# Reshaping a minibinder against a Gemella peroxiredoxin

The starting design is a 91-residue minibinder with three helices and a long acidic loop, set against an OsmC family peroxiredoxin from Gemella. All structures and binding effects described here come from computation, and none has been measured.

Target sequence: MFKAKSSLSEGFEVSAYSTNDNNYKLFFGKEKDGPMDLFTVAFSACILMCAKGYFVRRYNDRSVEIDIELDVDYEKRLCNSKLIVNYPNLSEGDEKGILENIKLRCKVSHFLSDDIEKNYKIVKKEEV

Starting binder sequence: GLEDMSPNQAIFRAADLLRQLPGAAEAAEDYDDYDFEAEEDSEAASAEDLLFIIGTLREEVEQGEGSSDPKEKAMIANARRYIRRLEEYLQ

The two are predicted to dock like this:
């Protein structure tokens, strides 16, 4: 069960509290985060955690470093994710497994309408 | 069906079963936290299903046995851990 308590008074600034008492300030405008920005952040976190979950379940490895870049295009109903994975000898089998685990476990993705297209690109992090 | 189970699906299914089976609390420390509400999985795994998953994992172990690749060694070690735990449950 996920809960939030939010309030709004003067203007369009929302003060929102999660069940864990974290405060979020949300705004209506381009220069500050709005509801779609918070959704995009939450969705990116869900994808990222599920991507790491593949390595935990497949290799018992909890130390893998993964970054994500997520674009949510509201008008095109399109979500594009680029996952940058720092894992030695990442294979096509690993890429398939990451995708399979994301599709299996990402509850945020499961709450989206079926007609929203979700694309996931997995790339290896280059060595410095 | 089970006949279409990929190696990744076998690992994922084994991880889920070990989280759900009686006495599996010790294995739950390796679980994925994003599936908290799956405790009421109403489908009990049959012995036939468990043996099929174990068999699939054993084939993977055999294919990678003797590898010098650290990634394959980790995969095999984890698959052996799952096999051992599932076999213990069947006894």
């Amino acid at each position: 069960m996920f809960k939030a308590k939010s309030s709004l008074s003067e203007g369009f600034e929302v003060s929102a509290y999660s069940t864990n008492d974290n405060n979020y300030k949300l705004f209506f405008g381009k220069e500050k985060d709005g509801p779609m920005d918070l959704f995009t952040v939450a969705f990116s976190a869900c994808i990222l955690m599920c991507a790491k979950g593949y390595f935990v379940r497949r290799y018992n490895d909890r130390s893998v470093e993964i970054d994500i870049e997520l674009d949510v295009d509201y008008e095109k109903r399109l979500c594009n994710s680029k996952l940058i994975v720092n894992y030695p000898n990442l294979s096509e089998g690993d890429e398939k497994g990451i995708l399979e685990n994301i599709k299996l476990r990402c509850k945020v993705s499961h709450f989206l309408s079926d007609d929203i297209e979700k694309n996931y690109k997995i790339v290896k992090k280059e060595e410095v | 069906g089970l006949e279409d189970m990929s190696p990744n699906q076998a690992i994922f299914r084994a991880a889920d079963l070990l989280r759900q089976l009686p006495g599996a609390a010790e294995a739950a420390e390796d679980y994925d936290d994003y599936d908290f509400e799956a405790e009421e999985d109403s489908e009990a795994a049959s012995a036939e299903d468990l043996l099929f998953i174990i068999g699939t994992l054993r084939e993977e172990v055999e294919q990678g046995e003797g590898s010098s690749d650290p990634k394959e060694k980790a995969m095999i070690a984890n698959a052996r851990r799952y096999i051992r735990r599932l076999e213990e449950y069947l006894q």

The binder's first helix lays Phe12 against target Tyr54, Arg57, Glu100, Asn101 and Leu104, while Asp16 forms salt bridges with target Arg57 and Arg105. The long loop reaches target Met49, Arg62 and Arg105, and Glu60 in the second helix pairs with target Arg58. The third helix runs along target residues 57 to 60 and extends Lys71 toward target Asp94.

Each mutant is built from and compared with the reference, the best design up to that point.

## The first and third helices

The first mutant combines Phe12Gln and Arg19Tyr in the first helix, and predicted binding is essentially unchanged. Gln12 only grazes target Arg57, Asn101 and Arg105, giving up the ring's broad packing. Tyr19 removes a positive charge near target Arg105, and binder Tyr34 gains contact with target Cys46. Losses and gains may cancel, or neither site may matter much. The starting design remains the reference.

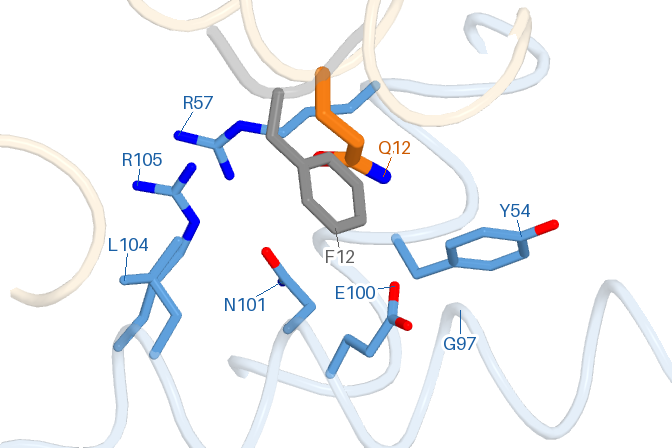
Phe12Gln among target Tyr54, Arg57, Glu100, Asn101 and Leu104, with the old side chain gray, the new one orange and target residues blue. In every panel, a dashed line is a polar contact in that particular model; the text goes by what most predictions agree on, which may be fewer bonds.

With Lys71Glu and Asn78Tyr in the third helix, the modelled interface deteriorates sharply. Lys71 had paired with target Asp94, hydrogen-bonded to Ser91 and the Asn89 backbone, and rested against Tyr59 and Tyr87. Asn78 had bonded to the target's Arg57 backbone. The mutant cannot be placed reliably, so its contacts are unknown. Charge reversal and added bulk are both plausible causes, and neither substitution is kept.

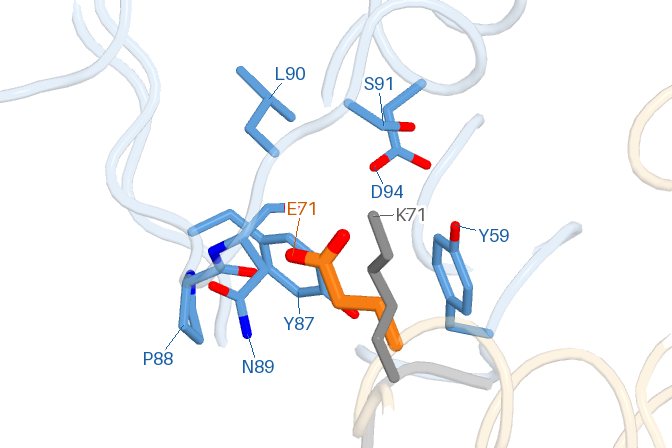
Lys71Glu, laid onto the earlier design's pose, near target Tyr59, Tyr87, Asn89 and Asp94.

Next come Glu37Asp in the long loop and Ala79Phe in the third helix. Predicted binding is much stronger. Glu37 only brushed target Lys107, whereas the shorter Asp37 forms a salt bridge with Arg57 and meets Arg105 through packing and a backbone hydrogen bond. Phe79 lies against target Arg58, which alanine did not engage, and binder Asp69 gains a hydrogen bond to target Asn89. Acids and aromatic rings both suit arginine, so either substitution could be responsible. This mutant becomes the reference.

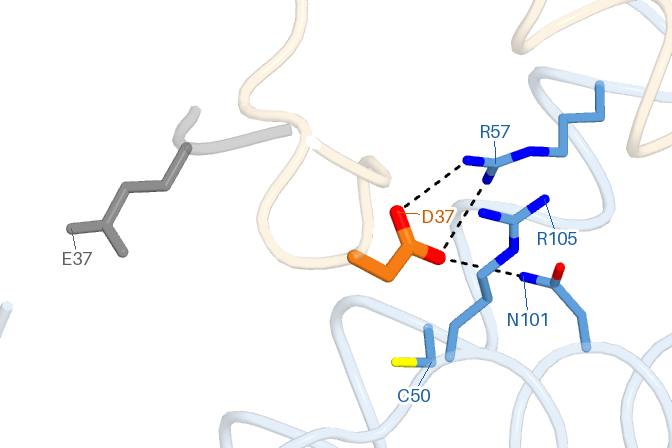
Glu37Asp near target Arg57 and Arg105, with the old binder laid onto the new pose.

Ala74Tyr, also in the third helix, leaves the modelled interface about as good as before. Despite its size, tyrosine skims target Tyr59 just as alanine did, suggesting that this position has room but little to grip. Ala74 stays.

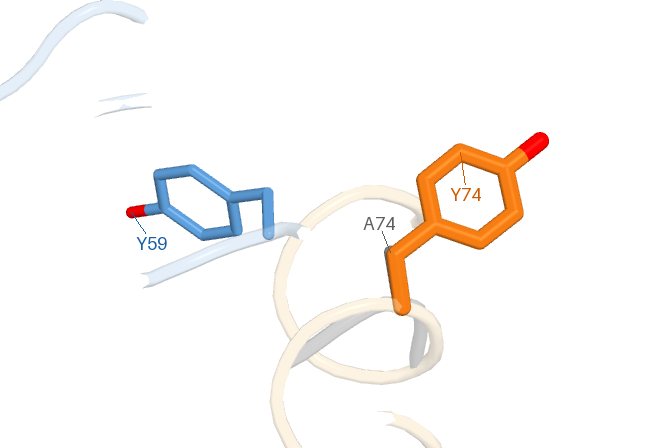
Ala74Tyr beside target Tyr59.

Pairing Gln9Arg in the first helix with Glu72Asp in the third gives stronger predicted binding. Arg9 lightly touches target Leu104, which glutamine did not, while neither acid at position 72 engages the target. So faint a contact hardly explains the gain, but both substitutions enter the reference.

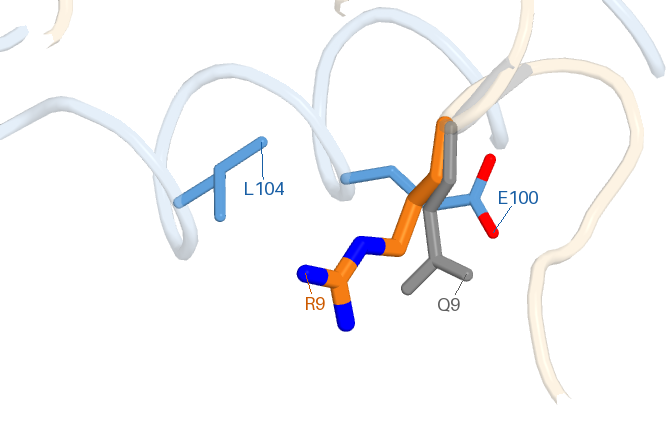
Gln9Arg near target Glu100 and Leu104.

## Around the target's Arg57, Arg62 and Arg105

When Phe12Leu is joined by Phe36Asp in the long loop, the modelled interface deteriorates severely. Leu12 contacts target Arg57, Leu104 and Arg105 but no longer Tyr54, Glu100 or Asn101. Asp36 abandons the ring's contact with target Met49, and binder Asp16 loses its bridge to Arg57. Since glutamine at 12 was tolerated earlier, putting a charge in place of the hydrophobic Phe36 is a reasonable suspect, though unproven. The pair is dropped.

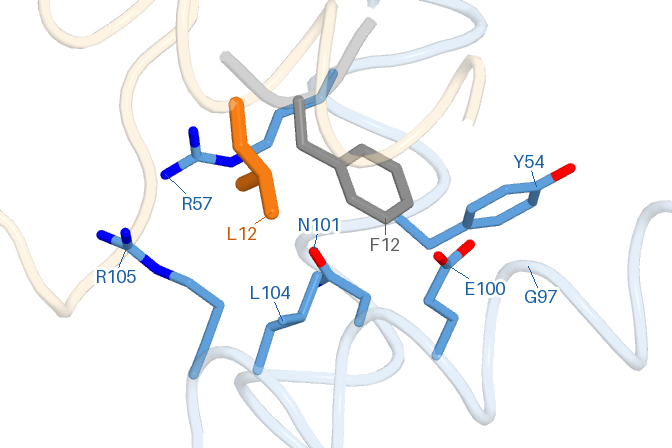
Phe12Leu among target Tyr54, Arg57, Leu104 and Arg105.

Predicted binding is weaker with Asp16Trp and Arg19Tyr, both in the first helix. Neither new ring settles against the target. Tyr19 removes a positive charge near target Arg57, but Trp16 forfeits the salt bridges to Arg57 and Arg105. Tyr19 appeared earlier in a neutral mutant, so the missing acid is the likelier cause. The reference stands.

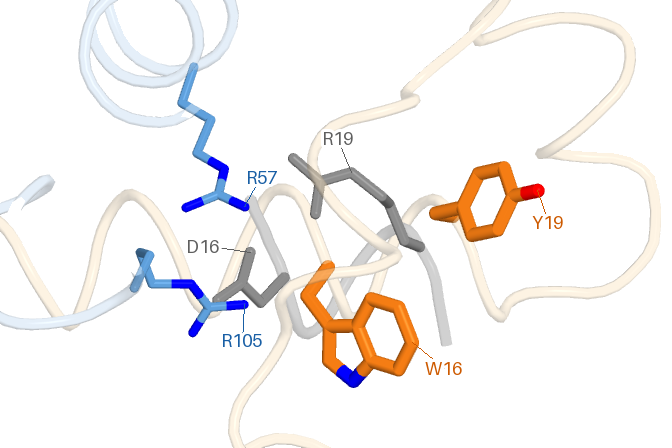
Asp16Trp and Arg19Tyr near target Arg57 and Arg105.

The loop substitution Asp32Ser makes no appreciable difference to predicted binding. Asp32 leaned on target Arg62 and formed a salt bridge with it, and serine does neither. This bridge appears dispensable, perhaps because it is exposed to water. Asp32 is retained.

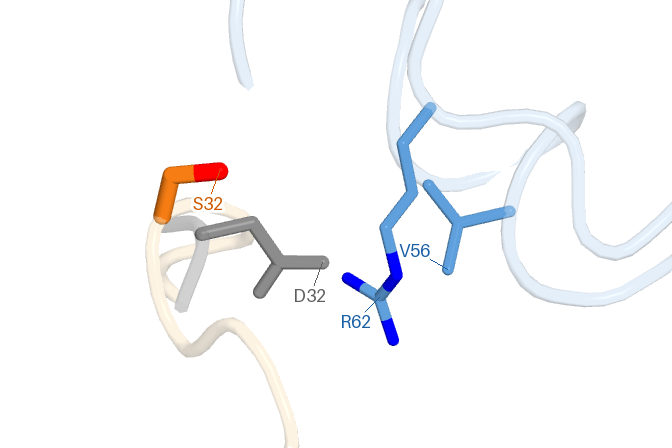
Asp32Ser near target Val56 and Arg62.

Farther along the loop, Glu39Tyr leaves the modelled interface much as it was. Acid and ring alike make only glancing contact with target Arg105, probably too little for their chemistry to matter. The substitution is not adopted.

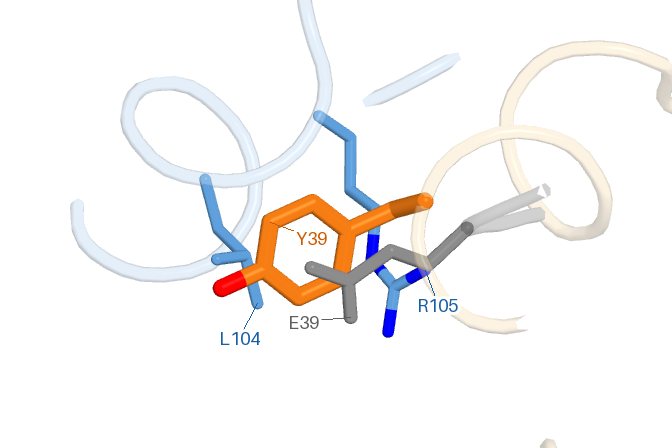
Glu39Tyr near target Leu104 and Arg105.

## The helical contacts near Asp94 and Asn101

Lys71Glu now comes alone, and predicted binding is far weaker. Glu71 still touches target Tyr87 but loses Tyr59 and the hydrogen bond to the Asn89 backbone. It also sets a negative charge beside Asp94, formerly its salt-bridge partner, and binder Asp69 lets go of Asn89. The site evidently favors lysine's long, positively tipped chain, and this reversal could account for much of the earlier loss with Asn78Tyr. Lys71 stays.

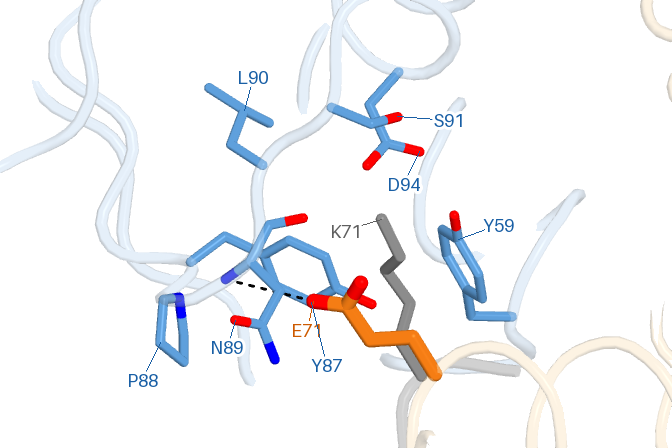
Lys71Glu among target Tyr59, Tyr87, Asn89 and Asp94.

Combining Asp16Trp with Ala74Val makes the modelled interface deteriorate. Val74 sits more snugly against target Tyr59 than alanine did, but Trp16 again offers nothing in place of the salt bridges. Binder Phe12 also trades target Tyr54, Glu100 and Asn101 for Arg105. A second setback with a different partner points to Trp16, and the mutant is set aside.

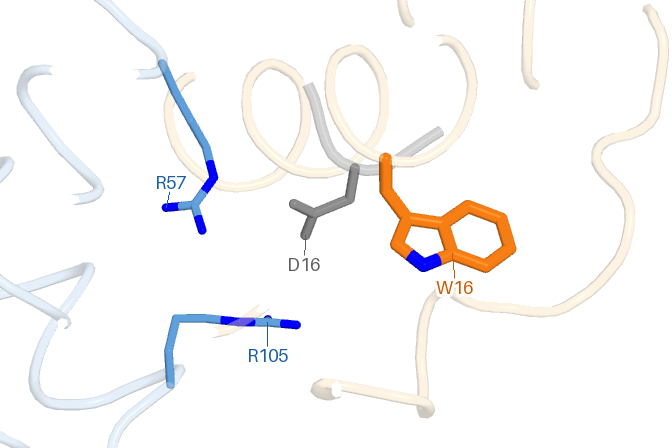
Asp16Trp near target Arg57 and Arg105.

With Phe12Asn by itself, predicted binding holds level. Asparagine replaces the ring's extensive packing with a hydrogen bond to target Asn101 and contact with Leu104. Binder Asn8 also bonds to Asn101, and Ile11 meets target Arg57, while Asp16 loses its bridge to that arginine. A polar amide can apparently substitute for the ring in these partly polar surroundings. The reference keeps Phe12.

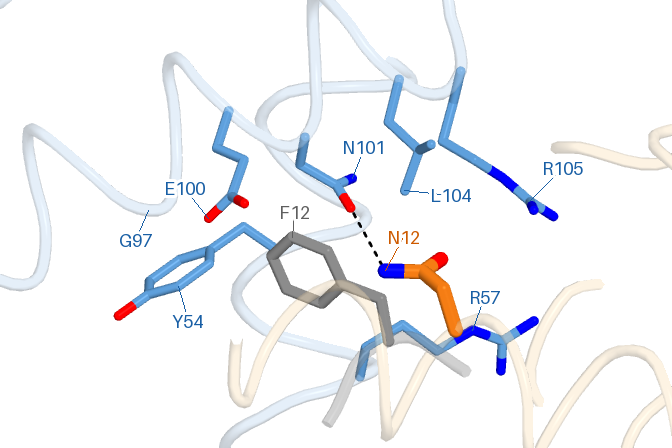
Phe12Asn among target Tyr54, Arg57, Asn101 and Leu104.

Phe12Val together with Asp16Glu yields weaker predicted binding. Val12 reaches only target Leu104, offering neither the ring's coverage nor an amide's hydrogen bonding. Glu16 preserves the charge yet loses both salt bridges and merely brushes target Arg105, which suggests that side-chain length matters too. The two effects cannot be separated, and neither substitution is carried forward.

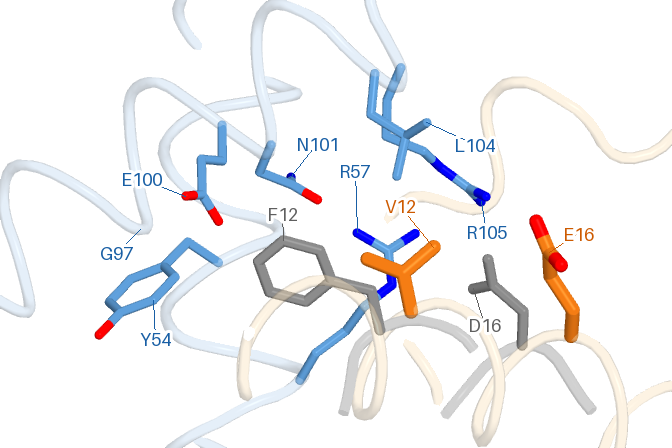
Phe12Val and Asp16Glu near target Arg57, Leu104 and Arg105.

## The long loop and the target's 56 to 59 stretch

The modelled interface deteriorates greatly with Asp33Phe in the loop and Phe79Ile in the third helix. Phe33 finds new contacts with target Gly53, Val56 and Arg57, where aspartate had no lasting partner. Ile79, however, loses target Arg58, as does binder Glu60. A branched side chain may cover arginine less well than a flat ring, although Phe33 could also be disturbing the loop. The reference is unchanged.

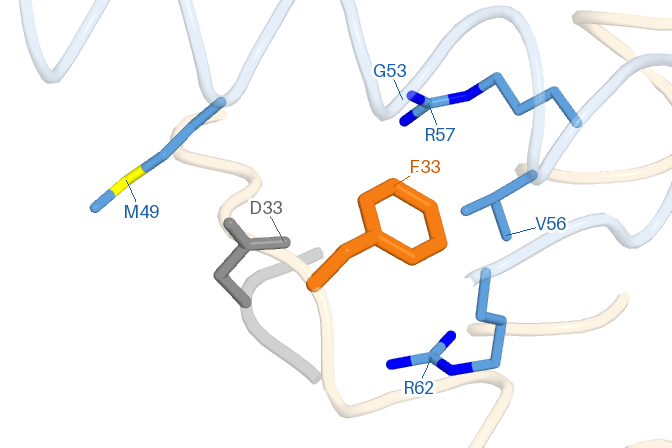
Asp33Phe near target Gly53, Val56 and Arg57.

Ala45Pro alters the loop shortly before the second helix, and the modelled interface improves. Neither residue holds a contact with the target. The gains lie elsewhere: binder Phe12 meets target Leu104, Tyr31 meets Arg62, and Tyr34 meets Cys50. Proline restricts the backbone and may steady the loop in a useful shape, an indirect effect that contacts cannot confirm. This mutant is the new reference.

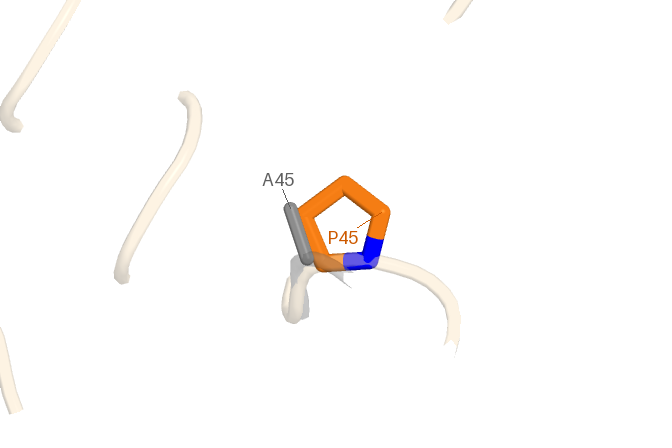
Ala45Pro, with no target residue near enough to be drawn.

Ser42Ile in the loop and Asp49Glu in the second helix produce no clear shift in predicted binding. Neither position engages the target before or after. The loop exchanges some contacts, with Phe36 gaining target Met49 while Tyr34 loses Met49 and Cys50, apparently at no net cost. Both substitutions are left behind.

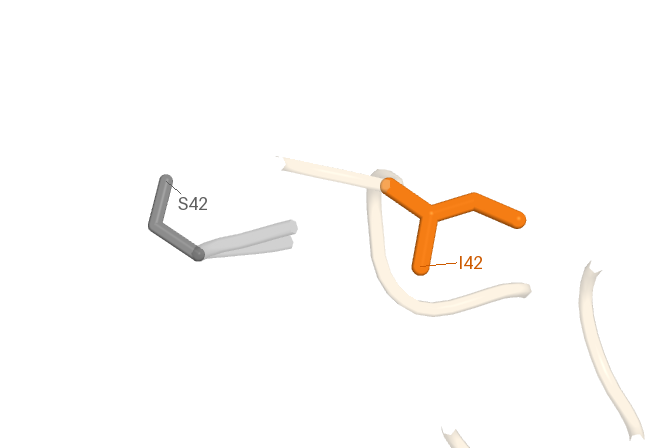
Ser42Ile, with the old binder laid onto the new pose and no target residue near enough to be drawn.

For Ala74Gln and Tyr82Arg, both in the third helix, predicted binding is much weaker. Gln74 adds a hydrogen bond to the target's Tyr59 backbone, and Arg82 keeps tyrosine's bond to the Arg57 backbone, so these contacts do not explain the loss. Binder Arg9 and Tyr34 do lose packing. As position 74 tolerated tyrosine, one plausible cause is the new positive charge near target Arg57 and Arg58. The pair is not retained.

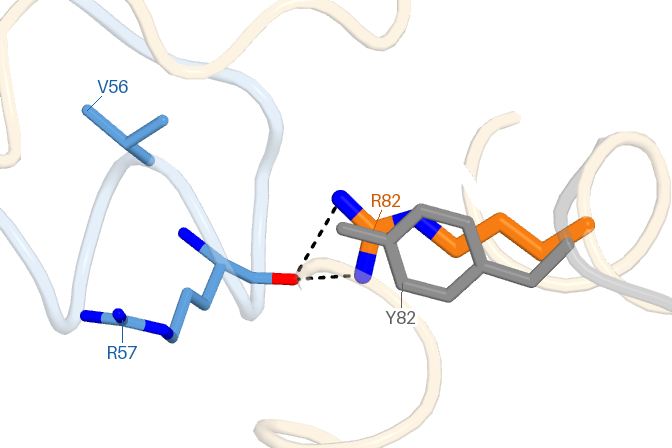
Tyr82Arg beside target Val56 and Arg57.

Ala15Glu in the first helix, combined with Phe79Gln, makes the modelled interface deteriorate markedly. Glu15 keeps alanine's contact with target Arg57 and adds a salt bridge, but neighboring Asp16 loses its own, so the bridge may simply have changed hands. Gln79 scarcely reaches target Arg58. This second large loss without Phe79 suggests that the ring matters, though it is never replaced alone. The reference stands.

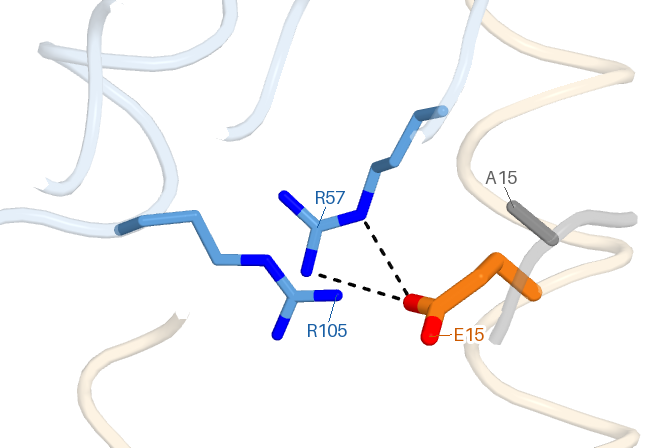
Ala15Glu near target Arg57 and Arg105.

## What the target asks of a binder

The best design overall carries Gln9Arg, Glu37Asp, Ala45Pro, Glu72Asp and Ala79Phe. Its interface is modelled with confidence, and its predicted binding is much stronger than that of the starting design.

Final binder sequence: GLEDMSPNRAIFRAADLLRQLPGAAEAAEDYDDYDFDAEEDSEAPSAEDLLFIIGTLREEVEQGEGSSDPKDKAMIANFRRYIRRLEEYLQ

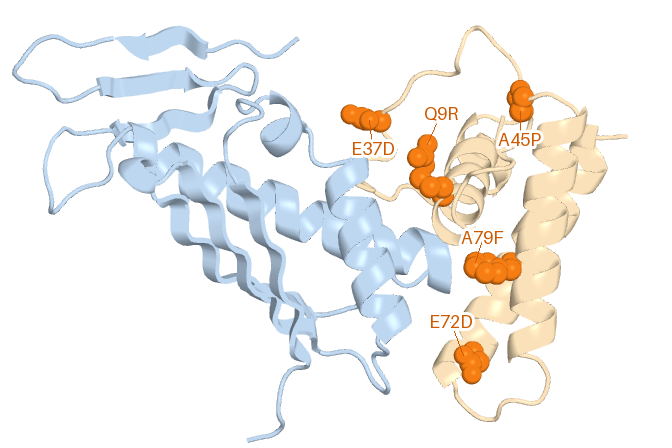
The final complex, with the target pale blue, the binder pale orange and the side chains that differ from the start as orange spheres.

The predictions favor a binder that meets this arginine-rich surface with well-placed acids and aromatic rings, and supplies a positive charge opposite target Asp94. Lys71 is the clearest requirement, since reversing its charge alone is very costly. Asp16 appears best suited to bridging target Arg57 and Arg105, and Phe79 to covering Arg58, though both conclusions rest on paired substitutions. Position 12 accepts either a broad ring or a polar amide, whereas leucine and valine appear only in mutants with weaker predicted binding.

In the long loop, the models favor Pro45 and support keeping the hydrophobic Phe36. Asp37 arrives with a large gain, but its contacts do not persist in the final model, where binder Asp35 engages target Arg57 and Arg105. Positions 32, 39, 42, 49 and 74 tolerate change without evident benefit.

The predictions argue against an acid at 71, bulk at 16, removal of the ring at 79 and, more tentatively, a positive charge at 82. They also caution against judging a substitution by its new contacts alone, because an added salt bridge or hydrogen bond can accompany a large predicted loss.